# Fitting an antibody to the charged surface of calhepatin

The site on calhepatin, from the lungfish Lepidosiren paradoxus, posed a chemical problem: its few hydrophobic side chains lay among many acidic and basic ones. A binder covering such a surface must replace the water it strips from polar groups without pushing like charges together.

Target sequence: SADEQKLRERFEALDKDKSGTLSVDELYEGVHAVHPKVSRNDIVKIIEKVDTNKDGQVSWQEFIEAFKRLADLKL

Starting antibody Fv: VH: EVQLVESGAEVVKPGASVKMSCKASGYTFTDFNIHWIKQTPGQGLEWIGAIYPKDGTTSYTQKFKVKATLTSDKSSSTAYMQLSSLTSEDSAVYFCARDLGSKGGFIAYWGQGTSVTVSS VL: DIVMTQSPASLTVSLGQRATISCRASKSVKDGNDYLLHWYQQRPGQPPKLLIYLASELRSGVPARFNGSGSGTDFTLNIHPVEEEDAATYYCQHSENYLYTFGSGTKLEIK

Predicted complex (target, then binder):
Amino acid sequence: SADEQKLRERFEALDKDKSGTLSVDELYEGVHAVHPKVSRNDIVKIIEKVDTNKDGQVSWQEFIEAFKRLADLKL
Amino acid sequence: EVQLVESGAEVVKPGASVKMSCKASGYTFTDFNIHWIKQTPGQGLEWIGAIYPKDGTTSYTQKFKVKATLTSDKSSSTAYMQLSSLTSEDSAVYFCARDLGSKGGFIAYWGQGTSVTVSS
Amino acid sequence: DIVMTQSPASLTVSLGQRATISCRASKSVKDGNDYLLHWYQQRPGQPPKLLIYLASELRSGVPARFNGSGSGTDFTLNIHPVEEEDAATYYCQHSENYLYTFGSGTKLEIK
């Protein structure tokens, strides 16, 4: 979708070292720019559900897929 | 894996100070707050305060503002708590812990605890 | 500041049955659409373990037999079916800007 495309572009820009991962702060910054009503704790809930290595660097492509599913509920 | 390894048990005299450490590994140390929690059998769990290692910002419960000093060292990924002017009421287990980066931090990763015994 | 009243102080539950633990806050713990109320398990000799955050969100890796519910000021942790490994002390915790308050704990014993 158009919102998904905007989010991918923002995450790519925030991913300066091109690791494919972003911190919680960076994920929140990117999402907030596209969806201003999404709270920080909404982001933390998604991160907790995404099966990552828990090191505080989250795959943003996996995050986008999980975020899309959560849009049915509130986001 | 995320780990927080705390320094060993301390037996100290009243009036002294103690400084304990919390070595973090398995994540980017500067991205999350480190919290400190006191546990005593009669008082349960009490939140002491937290430090944000990225900029050193600290927050304390009023009860502990004079008693505790929180610091961190980014280069060693280690958080520290110093307790001053110790009394028998300071005998407890002290945990360091990491939140999930949430607003209103809920505490997901805990160290094993540092036992402090203040003996007269 | 918020007072957290946790009940009961202890309970004994038969293996396989339901344990119900309550936590009441003196003021609403709502922040936006979330309730800043969390549940921890502490087994003897171990640090606390986060079970449930934001009232009802199950932490990854925690068994589905743990369930958190409630709103406003009244919150419940349910464990069903209770297993032997659930013998522990359970704490609720409110979190808010610079103020983090734990309940007094509930000791669960399995018979």
């Amino acid at each position: 979708s158009a919102d998904e495309q905007k989010l991918r572009e923002r995450f790519e820009a925030l991913d300066k070292d091109k690791s494919g991962t972003l911190s919680v702060d960076e994920l929140y910054e990117g999402v907030h720019a596209v969806h201003p009503k999404v709270s920080r704790n909404d982001i933390v809930k998604i991160i907790e559900k995404v099966d990552t290595n828990k090191d505080g660097q989250v795959s943003w492509q996996e995050f986008i897929e999980a975020f899309k599913r959560l849009a049915d509920l509130k986001l | 894996e995320v780990q927080l390894v705390e320094s060993g048990a301390e037996v100290v005299k009243p009036g002294a100070s103690v400084k304990m450490s919390c070595k973090a590994s398995g994540y980017t140390f500067t991205d999350f707050n480190i919290h400190w929690i006191k546990q005593t059998p009669g008082q349960g769990l009490e939140w002491i305060g937290a430090i944000y290692p990225k900029d050193g910002t600290t927050s304390y419960t009023q009860k502990f503002k004079v008693k505790a000093t929180l610091t961190s060292d980014k280069s060693s990924s280690t958080a520290y708590m110093q307790l001053s002017s110790l009394t028998s009421e300071d005998s407890a287990v002290y945990f360091c812990a990491r939140d999930l980066g949430s607003k209103g931090g809920f505490i997901a990763y805990w160290g094993q605890g540092t036992s402090v015994t203040v003996s007269s | 500041d918020i007072v957290m009243t946790q009940s009961p102080a202890s309970l004994t539950v038969s293996l396989g049955q339901r344990a119900t633990i309550s936590c009441r806050a003196s003021k609403s713990v709502k922040d936006g659409n979330d309730y800043l109320l969390h549940w921890y398990q502490q087994r003897p000799g171990q640090p606390p373990k986060l079970l449930i955050y934001l009232a009802s969100e199950l932490r990854s890796g925690v068994p589905a037999r743990f369930n958190g519910s409630g709103s406003g000021t009244d919150f419940t942790l349910n464990i069903h079916p209770v297993e032997e490994e659930d013998a522990a002390t359970y704490y609720c915790q409110h979190s808010e800007n610079y103020l983090y308050t734990f309940g007094s704990g509930t000791k669960l014993e399995i018979k």

All structures and binding outcomes here were predicted by a model, not measured. Binder residues carry HC (heavy chain) or LC (light chain), and unprefixed residues belong to calhepatin. Numbering runs sequentially along each chain rather than following an antibody scheme. Each mutant was compared with the parent, the best design up to that point.

## The heavy-chain CDR3 loop

HC G101Y replaced a glycine whose backbone hydrogen-bonded to R40. Predicted binding was stronger, and the mutant became the parent. The tyrosine kept that bond, lay against V24, V44, I47, E48, D51 and G56, and hydrogen-bonded to D51. Covering nonpolar surface while satisfying a polar group probably outweighed the contacts lost by HC F32 and HC Y52.

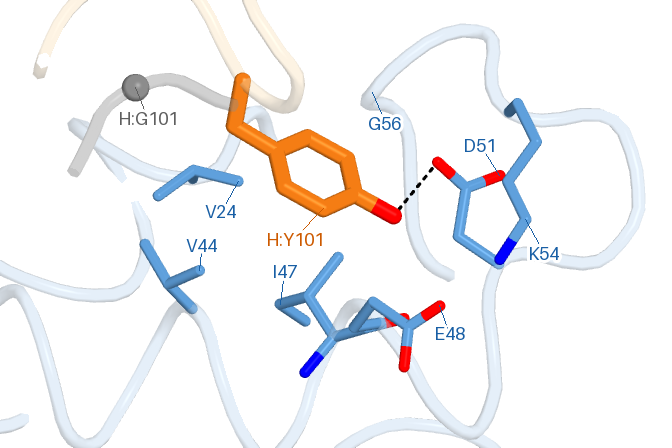
HC G101Y near V24, V44, I47 and D51, with the old side chain gray, the new one orange and target residues blue. Dashes in these pictures mark polar contacts in a single prediction; the description keeps to bonds found in a majority of the models.

HC L100R and HC S102L changed a leucine resting on E48 and a serine grazing D25 and R40. The pair was predicted to be severely damaging and was dropped. No reliable pose emerged, so contacts could not explain the result or assign blame.

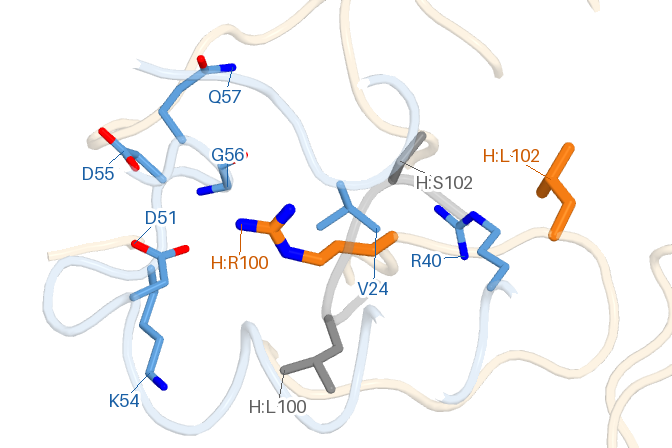
HC L100R and HC S102L laid onto the parent's pose, near V24, R40 and D51.

## Light-chain CDR2 and heavy-chain CDR1

HC Y27R removed a ring that touched D55, while LC L54F enlarged a leucine lying against N41 and K45. Together they were computed to be favorable, and both were kept. The arginine only brushed T21 and Q57, whereas the phenylalanine added V44 to the leucine's contacts. Extra hydrophobic packing was a plausible reason, though neither mutation was tested alone.

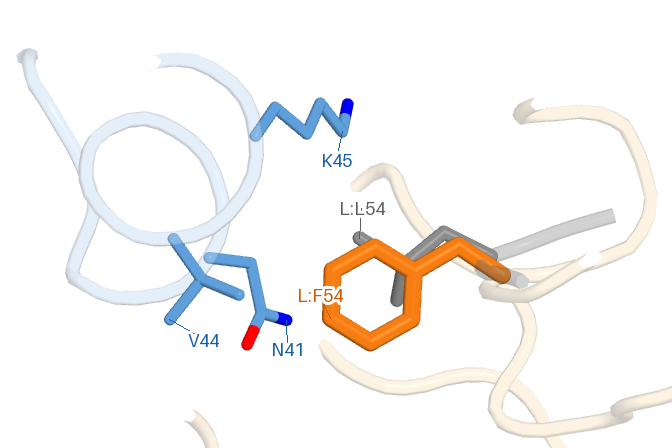
LC L54F beside N41, V44 and K45.

LC E57G removed a glutamate that leaned on K45 and formed a salt bridge with K49. The mutation was expected to help and was carried forward. Glycine scarcely reached N41, but hydrogen bonds appeared elsewhere: HC D31 to Q57, HC R98 to the D55 backbone, and HC Y109 to the K54 backbone. Losing the side chain may have let the antibody settle differently, at little cost because exposed salt bridges compete with water.

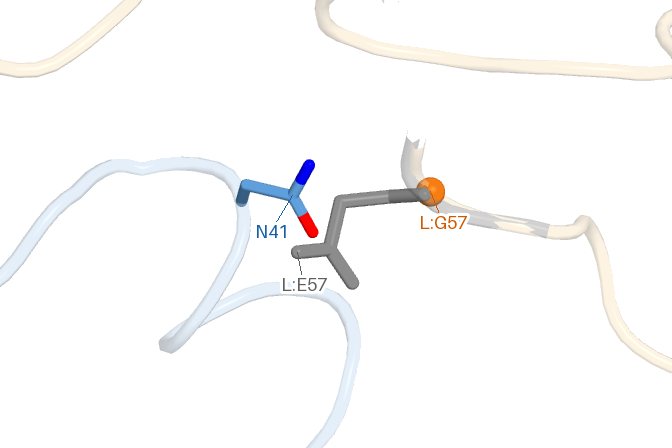
LC E57G near N41, with the parent laid onto the mutant's pose.

## Along the heavy-chain CDR3

HC L100Y and HC K103V altered two lightly engaged residues, the leucine now skimming V24, D55 and G56 and the lysine grazing D25. Predicted binding was far weaker, so the parent stayed. The tyrosine met I47 and E48, and the valine met R40 and V44. The pose shifted, and the loss of bonds from LC D31 to R40 and LC N33 to P36 may explain the cost.

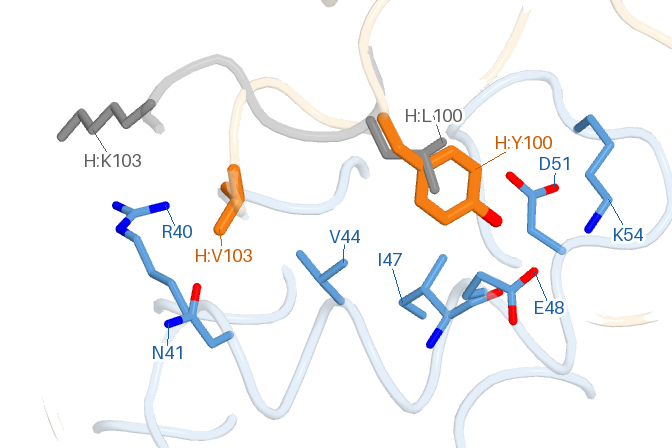
HC L100Y and HC K103V near R40, V44, I47 and E48, with the parent laid onto the mutant's pose.

HC K103V was then made alone, replacing the same lysine at the edge of D25. It was expected to hurt and was not kept. Valine contacted V24, D25 and R40 and made a backbone hydrogen bond to D25, while LC F54 lost its bond to N41. A nonpolar group may have suited the acidic D25 less well than lysine did, despite touching more of the target.

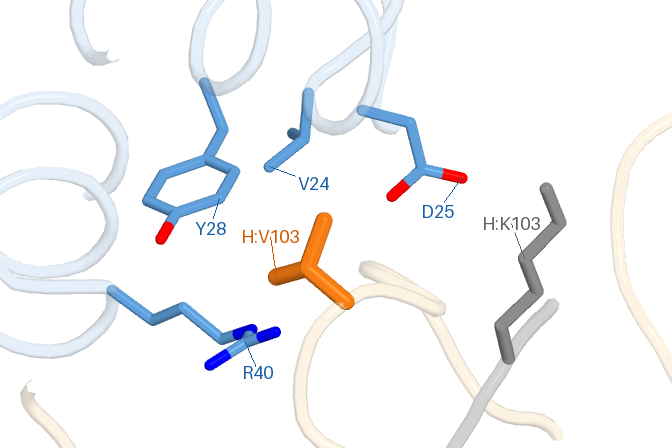
HC K103V near V24, D25, Y28 and R40, with the parent laid onto the mutant's pose.

## The light-chain loops

LC G57R put a long, positive side chain where glycine had only skirted N41. This mutant was expected to be a much weaker binder and was discarded. Arginine pressed against K45, the pose moved, and LC D31 lost its bonds to R40. Since glycine had also outperformed glutamate, the position probably disfavored long side chains, with repulsion from K45 adding to arginine's penalty.

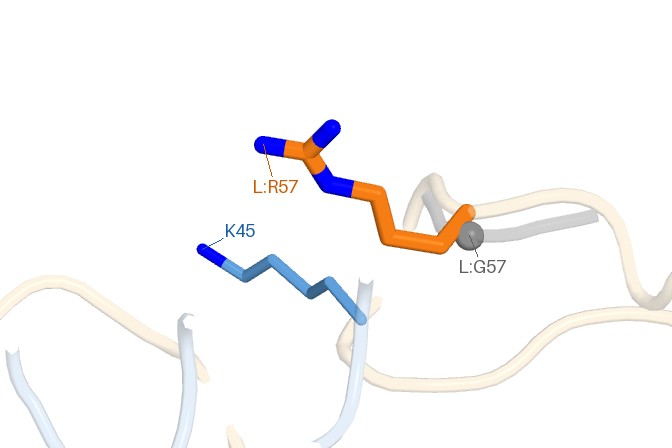
LC G57R beside K45, with the parent laid onto the mutant's pose.

LC N33T replaced an asparagine that hydrogen-bonded to the backbones of P36, K37 and V38 and nestled against K37 through S39. The change was computed to be unfavorable, and asparagine stayed. Threonine touched S39 and bonded to Y28 but gave up the backbone bonds. An amide offers more reach and more bonding groups than a hydroxyl, which likely suited this target loop.

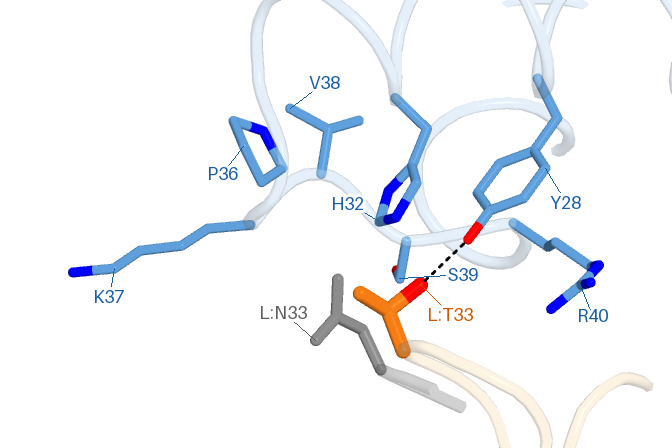
LC N33T beside Y28 and the stretch from P36 to R40.

LC L58Y enlarged a leucine in marginal contact with E48. Predicted binding was weaker, and the mutation was left behind. The ring engaged E48 no further, while LC F54 and LC S56 both lost hydrogen bonds to N41, suggesting an indirect cost through neighboring residues.

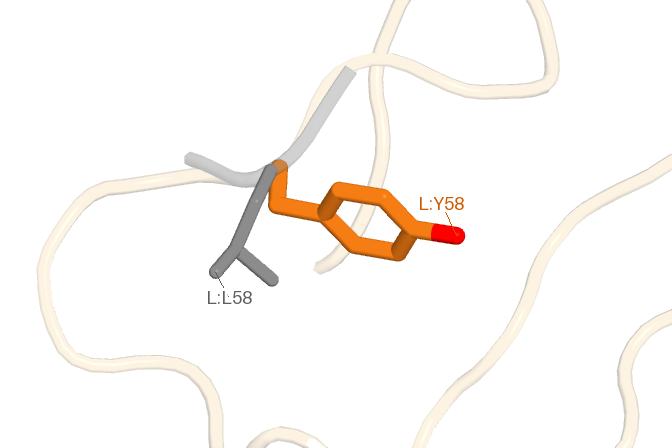
LC L58Y, with no target residue near enough to be drawn.

## Heavy-chain loops and their light-chain neighbors

HC Y101F removed the hydroxyl from a ring that by now sat on V24, D25 and R40. It came with LC S60T, at a serine that touched E48 and bonded to it through the backbone. The pair was predicted to be tolerated, with essentially no change, so the parent remained. Phenylalanine also reached Y28 and V44, and threonine added a hydrogen bond to E48. The tyrosine hydroxyl seemed dispensable in this pose, unless opposing effects cancelled.

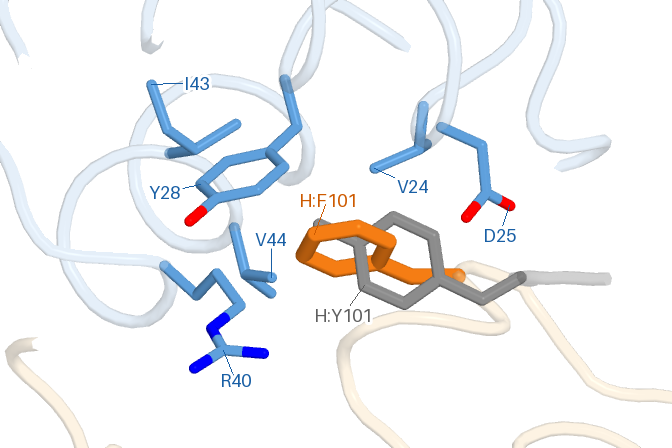
HC Y101F among V24, D25, Y28, R40 and V44.

HC L100Y was next paired with LC Y98N. The leucine had only brushed V24, D55 and G56, and the light-chain tyrosine had no consistent target contact. This combination was predicted to be advantageous and became the parent. HC Y100 settled against V24, I47 and G56 and hydrogen-bonded to D51, while LC N98 stayed unengaged. The new ring was the likelier contributor, although its poor showing alongside HC K103V suggested that context mattered.

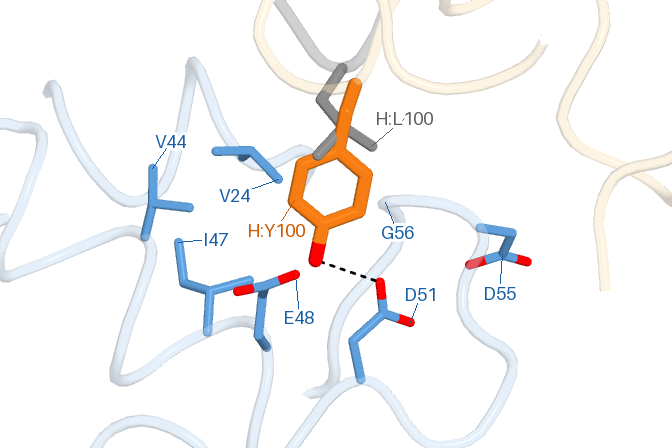
HC L100Y among V24, I47, D51 and G56.

HC D31N changed an aspartate hydrogen-bonded to Q57, and HC S102R changed a serine bonded to D25 through both backbone and side chain. The mutant was expected to be a stronger binder, and both mutations were retained. Asparagine preserved the Q57 bond, while arginine kept only the backbone bond. These contacts did not explain the gain, though a more positive charge near acidic D25 might have contributed.

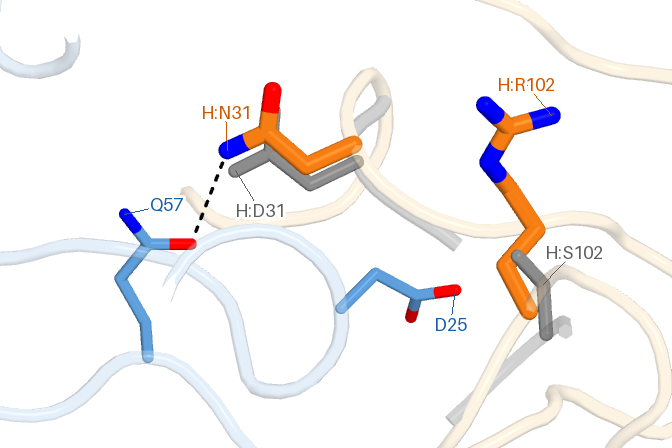
HC S102R and HC D31N with D25 and Q57.

LC F54G removed a ring lying on R40 and N41, and LC R59P replaced an arginine salt-bridged to E48. Together they were expected to hurt, and neither was adopted. Glycine retained only the position's backbone hydrogen bond to N41, and proline hardly reached E48. Lost packing, lost charge pairing or altered loop flexibility could each have been responsible.

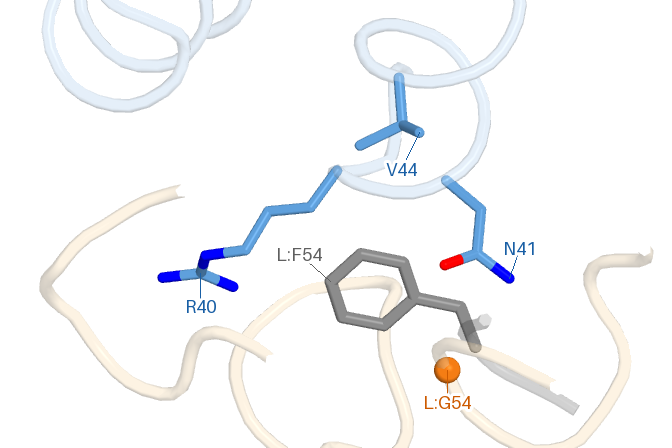
LC F54G beside R40, N41 and V44.

HC Y100K exchanged the ring that covered V24, D51, D55 and G56 and bonded to D51 for a flexible, positive chain. It was computed to be strongly unfavorable, so tyrosine stayed. Lysine made only glancing contact with E48, D51, K54 and G56, and HC Y101 slipped off D25, Y28 and R40. Nearby acids evidently could not compensate for the ring's packing and its apparent support of the adjacent residue.

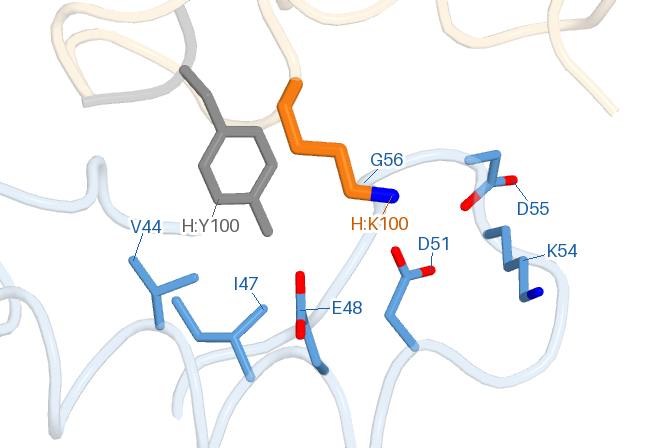
HC Y100K near E48, D51, K54 and G56.

HC Y100S shrank that same tyrosine, while HC Y101W enlarged its neighbor, which rested on V24, D25, Y28, R40 and V44. Predicted binding was much weaker, and the parent stood. Serine merely grazed V24, tryptophan traded D25 for I43, and the bonds from HC R98 to D55 and LC R59 to E48 disappeared. Losing the HC Y100 ring was a likely cause, as in the lysine mutant, but tryptophan's share was unresolved.

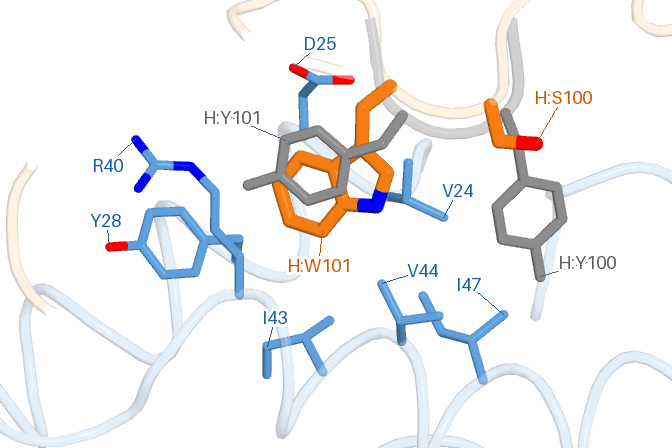
HC Y100S and HC Y101W near V24, Y28, R40, I43 and V44.

## The whole interface

The best design carried HC Y27R, HC D31N, HC L100Y, HC G101Y and HC S102R, together with LC L54F, LC E57G and LC Y98N. Its predicted binding was far stronger than that of the starting antibody, and its interface was modelled with confidence.

Final sequence: VH: EVQLVESGAEVVKPGASVKMSCKASGRTFTNFNIHWIKQTPGQGLEWIGAIYPKDGTTSYTQKFKVKATLTSDKSSSTAYMQLSSLTSEDSAVYFCARDYYRKGGFIAYWGQGTSVTVSS VL: DIVMTQSPASLTVSLGQRATISCRASKSVKDGNDYLLHWYQQRPGQPPKLLIYFASGLRSGVPARFNGSGSGTDFTLNIHPVEEEDAATYYCQHSENNLYTFGSGTKLEIK

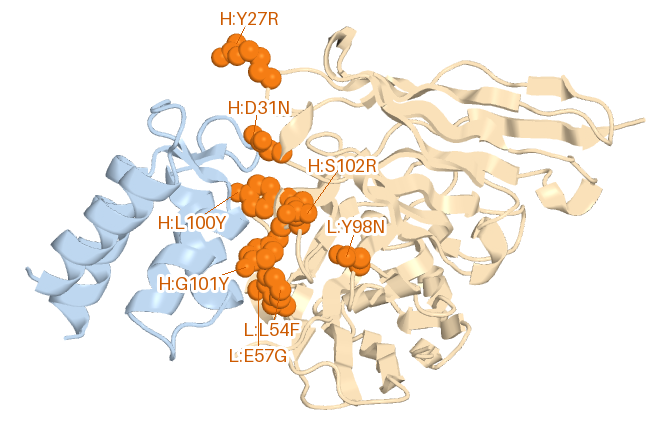
The final complex, with calhepatin pale blue, the binder pale orange and side chains that differ from the start as orange spheres.

The predictions favored adjacent aromatic rings at the center of the interface: tyrosine at HC 100 to cover V24 and G56 and bond to D51, and tyrosine or perhaps phenylalanine at HC 101 against V24, Y28, R40 and V44. Around them, they favored asparagine at LC 33 for the target's exposed backbone, glycine at LC 57, and lysine over valine at HC 103. Paired mutations gave less direct support for a ring at LC 54, arginine at LC 59 opposite E48, and a more positive charge across HC 31 and HC 102.

The changes to avoid were a positive or small residue at HC 100, a positive side chain facing K45, and substitutions that cost the light chain its bonds to P36, R40 or N41. Added contacts did not rescue predicted binding when those bonds were lost.